User: The target is a eukaryotic glutathione transferase: MEGMSICIAAASSGGGLPWAGGLRRPPQSPKARAGTGPTWPEVARVLACLFEKDVEFQLIRPNNYKGLKRMPSLKGPRFKFRQGGEEGKMTLVDSRKICRRITEKYVDEGNKDLLGTGTLERASIERWLQTEARRFDPPSSALVLHLAFAPLMELEQDKEEIEQNKQKLNEVLDTYEKRLQETKFLAGDKFTLADLSHLPNAQFLASNDECRSLIRSRKMVSGWWDQISLRPSWQRVVEMQQEIRVI

The starting design is a 72-residue minibinder: GETLIEKVKRKMRELYRKVRNGEVTFEEAEEEIKKILREAWENAESEEELAEAEFLIYLFYFVVKVVFKARS

The two are predicted to dock like this:
């Protein structure tokens, strides 16, 4: 398996996997093949946050195959920061908390609006983060599971569950449609973590022929998706994931 | 014969069915996934084969978490 073989224009730094924004050349591995592999929503969310904050980091694979005979573990990839510290020992369960911690740790770097600048802004952001985690994530994750991951792993798909979760998403997105008539983004007039948290699953929904109309049939939701998905931070994540199979 | 990747997928399908039918707890499913990962590590014939197996197993672990979260 190739490691990260993508050369990314940024400050170079040695050691292990490349630093984001500063890709180190992998030794003699073949380049990752361009493709449409599934994304890990939890990792993608953290990456989007790091790119919004313009934070230098190195993505560390959960296991190192070269020269080591240690049994692999179920810990997922980690993020090591150039300024010190590490996140993501259990990335697969804590991405939203990790994004909050990163945003709070690097409050003066990059996008300063992700958690707002006052008590009222923060309260609105936290409310919509909770809405995403409790209302949007479960049905959208079920669709990603059945329509993207199950075919890849040859698992059974449940057509009734697919339709039930489309219905649940219709209800969620109707709520978003009304909200977005009043504000430019979900929590207010600025892009925040409340919008960012939707990016991985919404990317799947907007790209899938069976699900695209959930987003595109709603004028305000569709415009909102265009605005958040075209951000350079998210475009960088999409490019990175198309070129990397093991993140 | 059955390749490592085919074996991994077969074991994942068997466990997935049990998870979907409510026949195992999350902790039991997690232990089975660890066993699948151990077997892949022990039997892989190259770094590329192991990495491919590991990718699928980690993705499957996420799938299992999604199923359990949806039912809680």
């Amino acid at each position: 398996m190739e490691g990260m073989s993508i050369c990314i224009a940024a400050a170079s730094s040695g050691g292990g996997l490349p630093w984001a924004g500063g890709l180190r050349r992998p030794p003699q591995s073949p380049k990752a093949r361009a493709g449409t592999g599934p994304t890990w929503p939890e990792v993608a969310r953290v990456l989007a946050c790091l790119f919004e904050k313009d934070v230098e980091f190195q993505l560390i694979r959960p296991n190192n195959y070269k020269g080591l005979k240690r049994m692999p573990s179920l810990k997922g990839p980690r993020f090591k920061f150039r300024q010190g510290g590490e996140e993501g020992k259990m990335t697969l369960v804590d991405s939203r908390k990790i994004c909050r911690r990163i945003t709070e740790k690097y409050v003066d770097e990059g996008n300063k609006d992700l958690l707002g600048t006052g008590t009222l802004e923060r309260a609105s952001i936290e409310r919509w983060l909770q809405t995403e985690a409790r209302r949007f994530d479960p049905p959208s994750s079920a669709l990603v599971l059945h329509l993207a991951f199950a075919p890849l792993m040859e698992l059974e798909q449940d057509k009734e569950e697919i339709e039930q979760n489309k219905q649940k998403l219709n209800e969620v997105l109707d709520t978003y449609e009304k909200r977005l008539q009043e504000t430019k983004f979900l929590a207010g007039d600025k892009f925040t973590l409340a919008d960012l948290s939707h990016l991985p699953n919404a990317q799947f929904l907007a790209s899938n022929d069976e699900c695209r109309s959930l987003i595109r049939s709603r004028k305000m939701v569709s415009g909102w998706w265009d605005q958040i998905s075209l951000r350079p931070s998210w475009q960088r994540v999409v490019e990175m994931q198309q070129e990397i199979r093991v993140i | 014969g059955e390749t490592l990747i085919e074996k991994v997928k077969r074991k994942m399908r068997e466990l997935y069915r049990k998870v979907r039918n409510g026949e195992v707890t999350f902790e039991e499913a997690e232990e089975e996934i660890k066993k699948i990962l151990r077997e892949a590590w022990e039997n892989a014939e190259s770094e590329e084969e192991l990495a491919e197996a590991e990718f699928l197993i980690y993705l499957f672990y996420f799938v299992v978490k999604v199923v359990f979260k949806a039912r809680s």

Where do they meet?

Model: Binder helix 3 lies against target W40, P41, L145, F149 and M153. Helix 1 meets the target's loop around E154 and L155, and helix 2 its loop around P72 and L74. All structures and binding changes here are computed, not measured. Each step modifies the template, the best design so far.

User: In helix 3, E54 hydrogen-bonds to target N63 and F55 touches target V246. Is the E54D, F55Q variant going to bind worse?

Model: No, about equally in the prediction. D54 forms a salt bridge with target R78 and Q55 meets target W40, perhaps replacing what is lost.

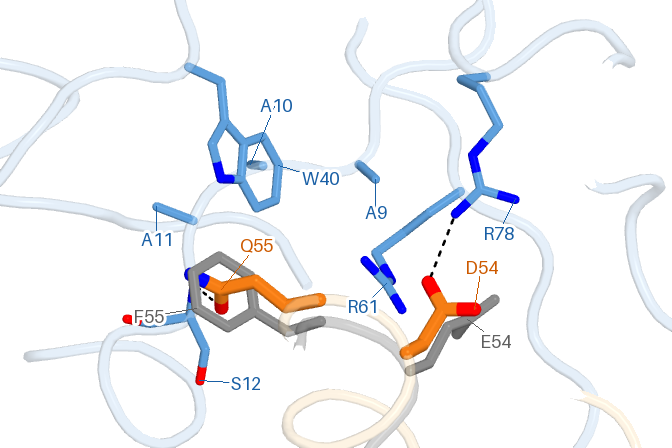
E54D and F55Q near target W40, R61 and R78, with old side chains gray, new ones orange and target residues blue. These views use one predicted model apiece and draw its polar contacts as dashes; the discussion ignores those that don't recur across predictions.

User: Y16 in helix 1 rests on target L155, and L50 in helix 3 on target Y65. Where does Y16W with L50M stand?

Model: Behind the template in predicted binding. W16 reaches target L145, L155 and E156, and M50 meets target P72. The binder shifts and its R20 trades target E161 for E156, so the new contacts may cost overall fit. Either substitution could be responsible.

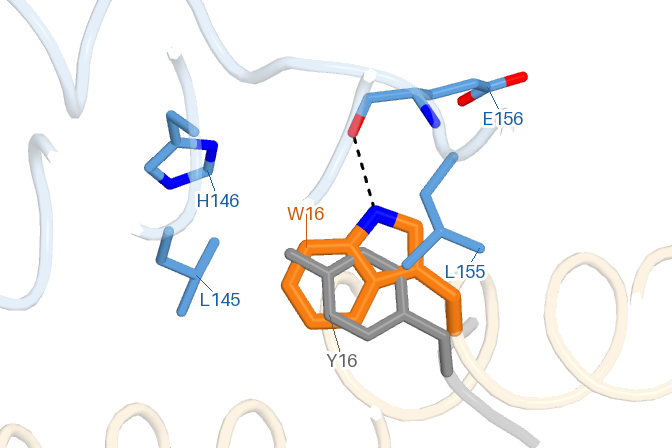
Y16W with target L145, H146, L155 and E156.

User: R20 in helix 1 forms salt bridges with target D158 and E161. Is it true that R20Y leaves binding unaffected?

Model: Yes, essentially, as modelled. The binder shifts, and Y20 touches target H146 and hydrogen-bonds to D158, apparently compensating for the lost charge.

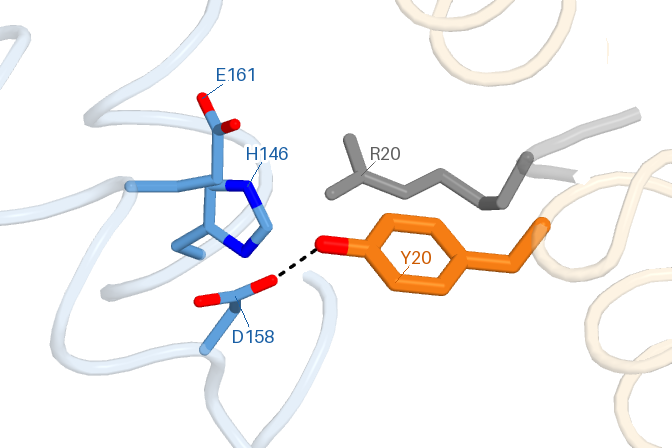
R20Y with target H146, D158 and E161.

User: K34 in helix 2 leans on target L74. Does K34M improve affinity?

Model: No, predicted affinity is steady. M34 keeps that contact, which probably needs only the side chain's nonpolar part.

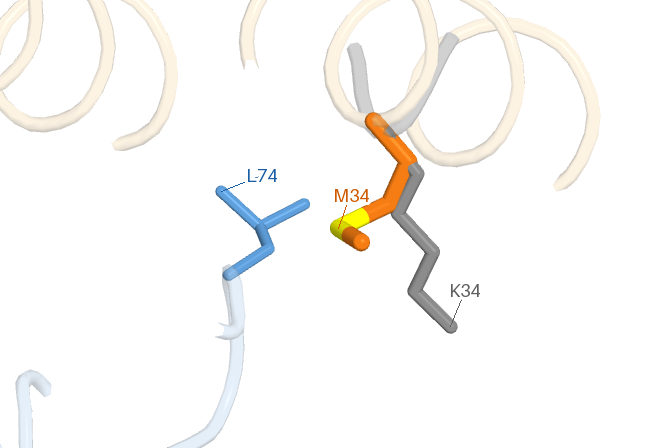
K34M beside target L74.

User: R13 in helix 1 forms a salt bridge with target E154 and, like Y16, touches target L155. R13H with Y16H: tighter, looser or the same?

Model: Much looser, by prediction. Both histidines touch target L155, and H13 hydrogen-bonds to the target backbone at M153 and E154. Short, mostly neutral histidine loses the salt bridge, and the binder shifts. That may explain the drop, though the two substitutions aren't separated.

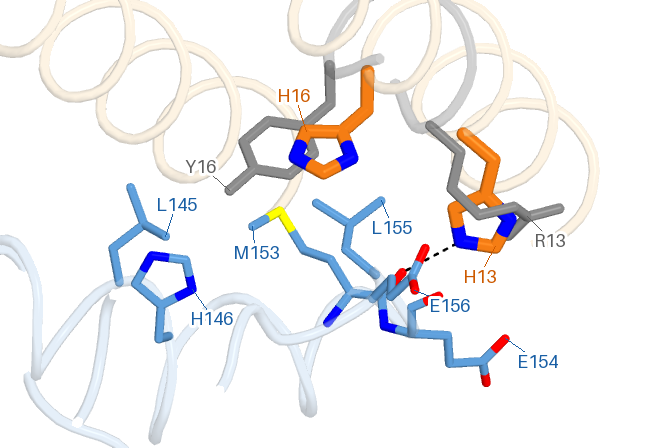
R13H and Y16H with target M153, E154, L155 and E156.

User: E52 in helix 3 has no lasting target contact. What's the verdict on E52L?

Model: Neutral, with computed binding unchanged. L52 doesn't engage the target either.

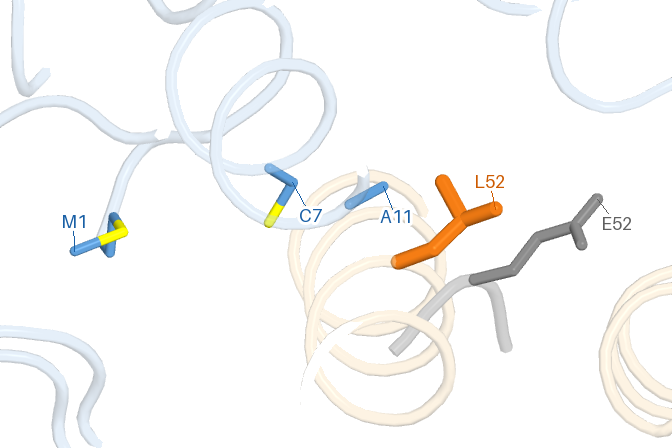
E52L with target M1, C7 and A11.

User: L59 in helix 3 sits against target F149 and M153. Is the L59I variant going to bind worse?

Model: No, it is predicted to bind better, and becomes the template. I59 keeps both contacts and adds target W40, while binder K9 gains a hydrogen bond to the backbone of target L152. Branching closer to the backbone may suit this hydrophobic patch.

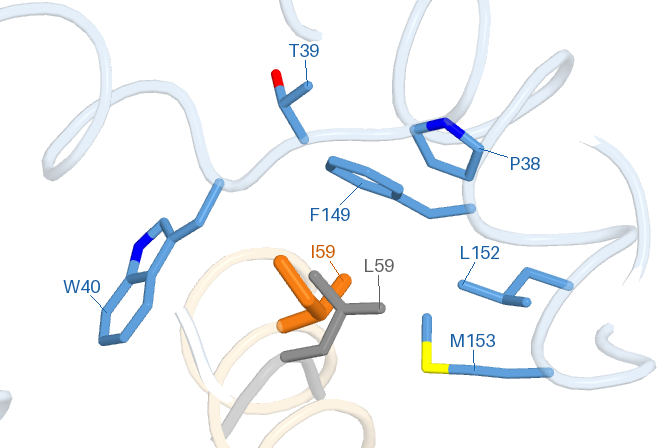
L59I among target W40, F149, L152 and M153.

User: L37 in helix 2 touches target P72, S73 and L74, while L50 now only grazes target N63 and Y65. Where does L37V with L50K stand?

Model: Level with the template, as computed. V37 contacts target M71 and P72, and K50 has no consistent partner. A smaller hydrophobic residue seems sufficient along this loop.

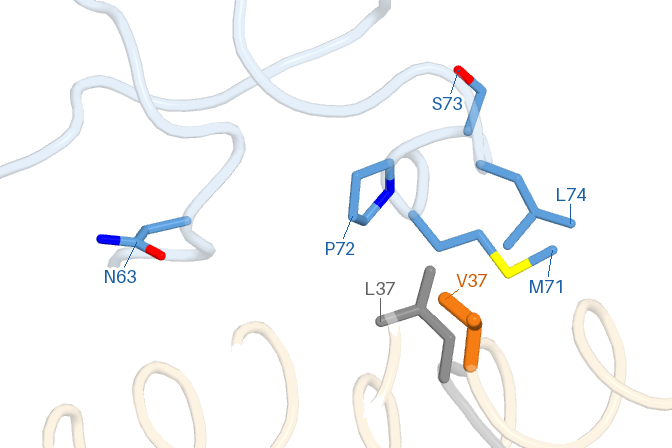
L37V with target M71, P72, S73 and L74.

User: In helix 2, K34 touches target L74, and W41 touches target R70 and P72. Is binding unaffected by K34Q with W41Y?

Model: Yes, essentially, in the prediction. Q34 hydrogen-bonds to the target backbone at P72 and L74, and Y41 lies against target N63, M71 and P72. The loop appears to accept several arrangements.

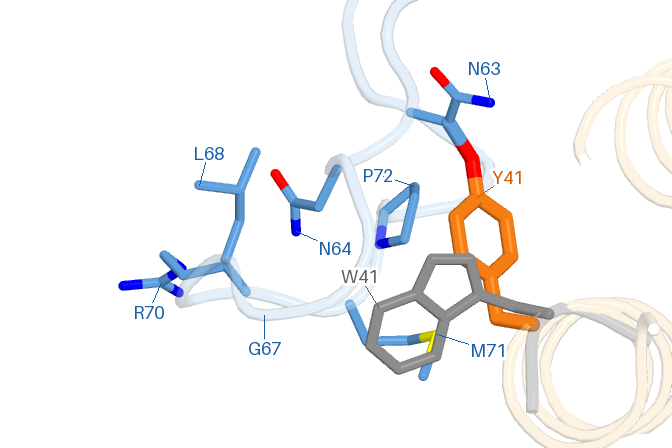
W41Y with target N63, R70, M71 and P72.

User: F55 brushes target P38, L152, V246 and I247. F62, also in helix 3, contacts target P41, E42 and F149. Does F55Y with F62W improve affinity?

Model: Yes, predicted affinity improves, and both join I59 in the template. Y55 touches target G37, L152 and R245 and hydrogen-bonds to the backbone of P38. W62 spans target W40, P41, S141, V144, L145 and F149. Its larger ring plausibly fills this mostly nonpolar pocket better, but the gain belongs to the pair.

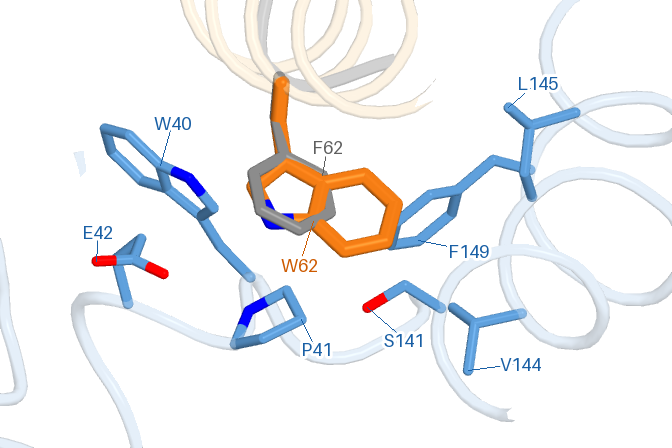
F62W among target W40, P41, S141, V144, L145 and F149.

User: I33 in helix 2 touches target L74, and L56 in helix 3 touches target L152. I33N with L56Y: tighter, looser or the same?

Model: The same, as modelled. N33 still meets target L74, and Y56 covers target L152 and M153. Neither position seems very selective.

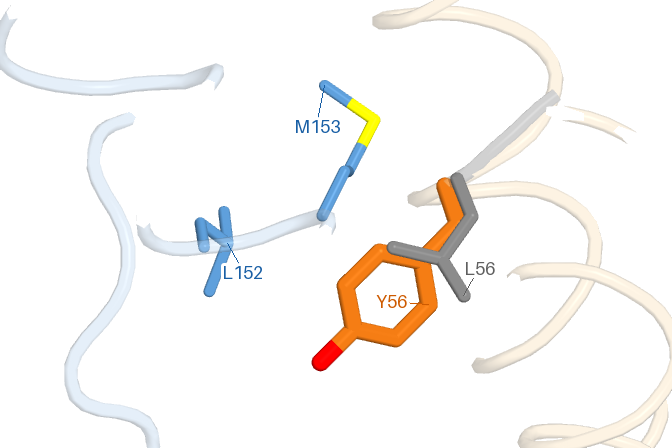
L56Y beside target L152 and M153.

User: E54 now pairs with target R61 and hydrogen-bonds to N63. Y55 contacts target G37, P38, L152 and R245. What's the verdict on E54I with Y55W?

Model: Neutral for predicted binding. I54 meets target P62 and P72, while W55 touches target L152 and hydrogen-bonds to the backbone of V246. Nonpolar contact may offset the lost salt bridge.

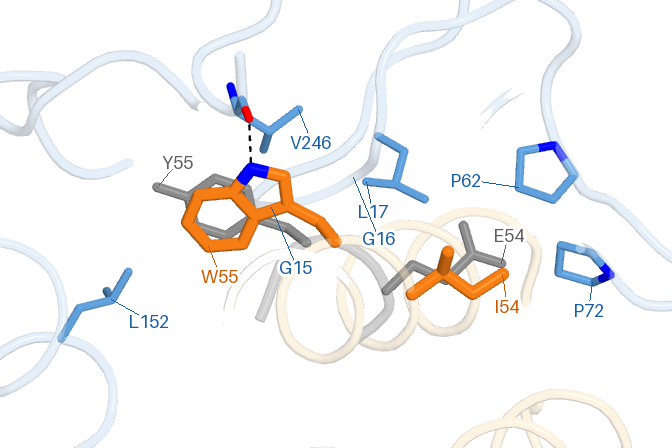
E54I and Y55W with target P62, P72, L152 and V246.

User: E54 holds target R61 and N63, and V63 in helix 3 nestles against target L145 and F149. Is the E54K, V63L variant going to bind worse?

Model: Yes, the prediction is worse. K54 turns to target P72 and I247, and L63 keeps only target L145. Lysine may be repelled by target R61, or leucine may fit poorly where valine sat.

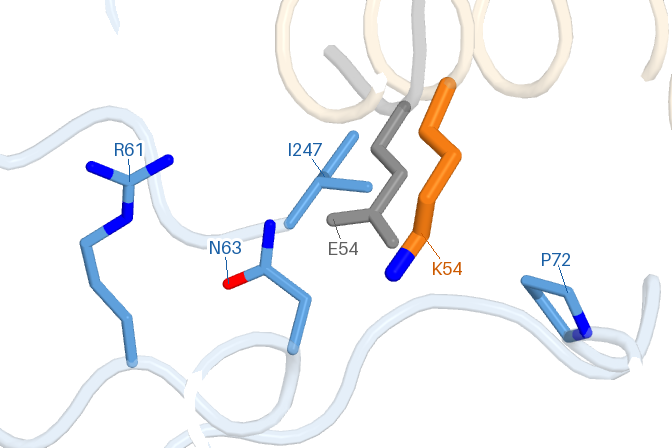
E54K with target R61, N63, P72 and I247.

User: E30 in helix 2 only skims target L74. Where does E30V stand?

Model: Level with the template in computed binding. V30 is just as marginal, so its hydrophobicity probably has little to act on.

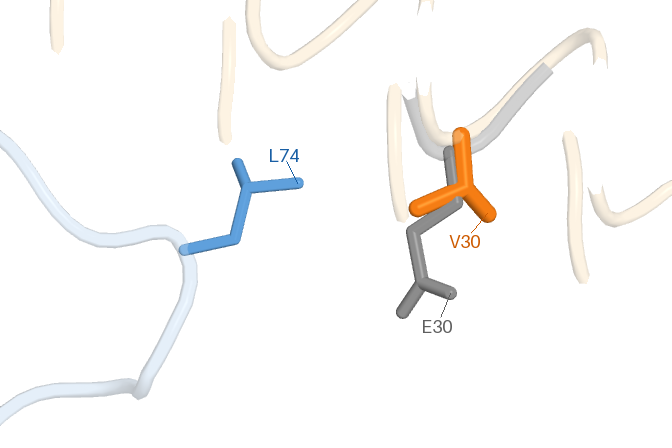
E30V near target L74.

User: W62 occupies the pocket around target W40, L145 and F149. Is it true that W62M leaves binding unaffected?

Model: No, predicted binding drops sharply. M62 retains only target L145, the binder shifts, and its R20 loses both salt bridges. A slender, flexible chain apparently cannot replace the ring as an anchor.

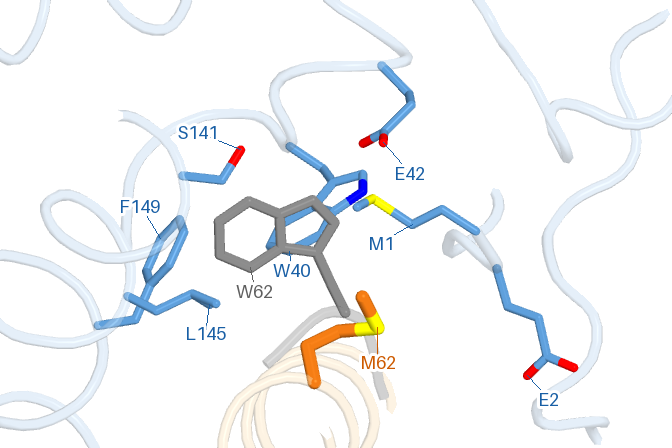
W62M with target W40, S141, L145 and F149.

User: E52 now makes glancing contact with target R245. Does E52I improve affinity?

Model: No, modelled affinity holds steady. I52 finds no regular partner, suggesting, as E52L does, that this position lies outside the working interface.

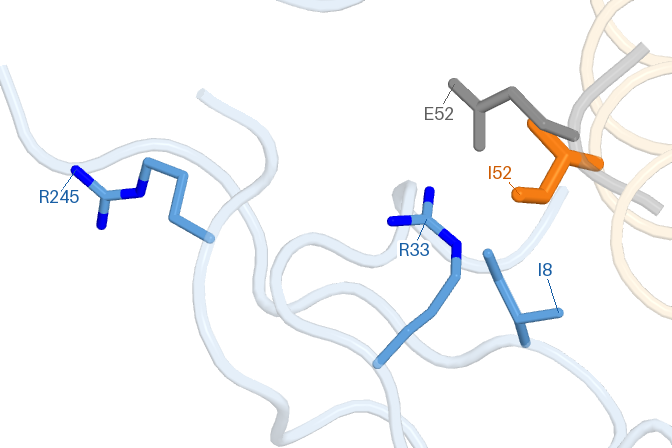
E52I with target I8, R33 and R245.

User: V63 touches target L145 and F149. V63Y: tighter, looser or the same?

Model: Far looser, the prediction says. Y63 keeps both contacts and hydrogen-bonds to the target backbone at V144 and L145. However, binder I59 loses target M153, Y55 loses target L152, and K9 loses its salt bridge to target E154. The ring probably crowds a space suited to valine, which would also fit the decline with E54K and V63L.

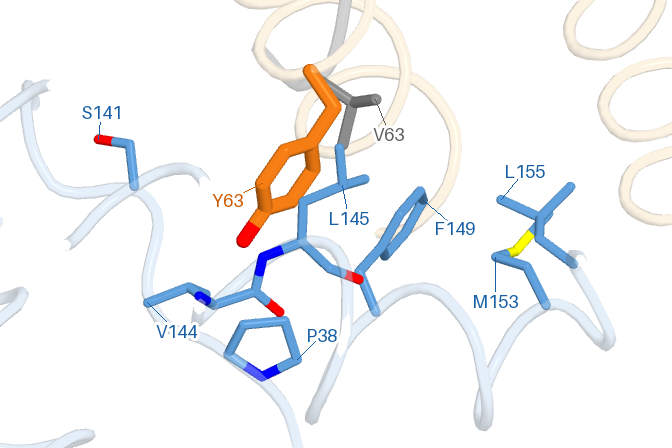
V63Y among target V144, L145, F149 and M153.

User: I59 contacts target W40, F149 and M153. What's the verdict on I59V?

Model: Neutral in predicted binding, so I59 stays. V59 keeps target F149 and M153 but loses W40. That contact therefore seems dispensable here, and the branching that valine shares with isoleucine may matter more.

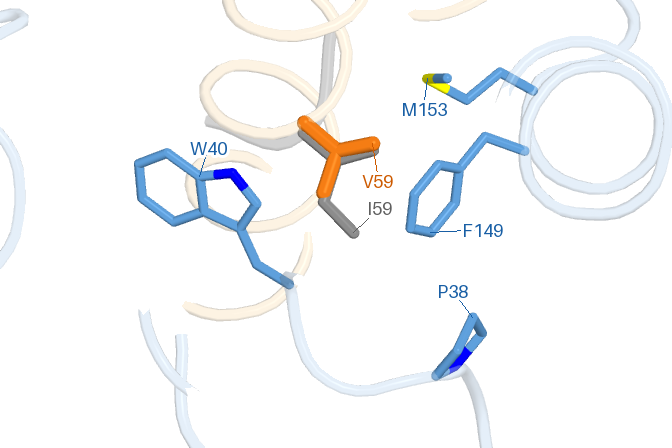
I59V with target P38, W40, F149 and M153.

User: Which design is best overall?

Model: The one carrying F55Y, L59I and F62W, which is predicted to bind far better than the start, with a confidently modelled interface: GETLIEKVKRKMRELYRKVRNGEVTFEEAEEEIKKILREAWENAESEEELAEAEYLIYIFYWVVKVVFKARS

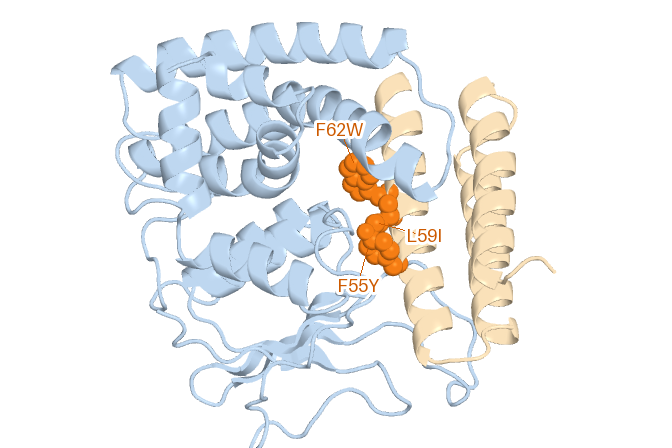
The final complex, with the target pale blue, the binder pale orange and the changed side chains as orange spheres.

User: What does this target want from a binder?

Model: The predictions favor a closely fitted hydrophobic face on binder helix 3. That means a large aromatic ring at 62, isoleucine or valine at 59, and a small side chain such as valine at 63, all facing the target surface around W40, L145 and F149. Tyrosine at 55 accompanies W62 in the best design, though its separate contribution is unknown.

On helix 1, they favor keeping R13 and Y16 against target E154 and L155, although that evidence comes from paired substitutions. Binder positions 20, 30, 33, 34, 37, 41, 52 and 56 tolerate the replacements tried.

They disfavor methionine at 62, tyrosine at 63, and the pairs R13H with Y16H, Y16W with L50M, and E54K with V63L. Extra contacts seem to help only when the rest of the interface stays well seated.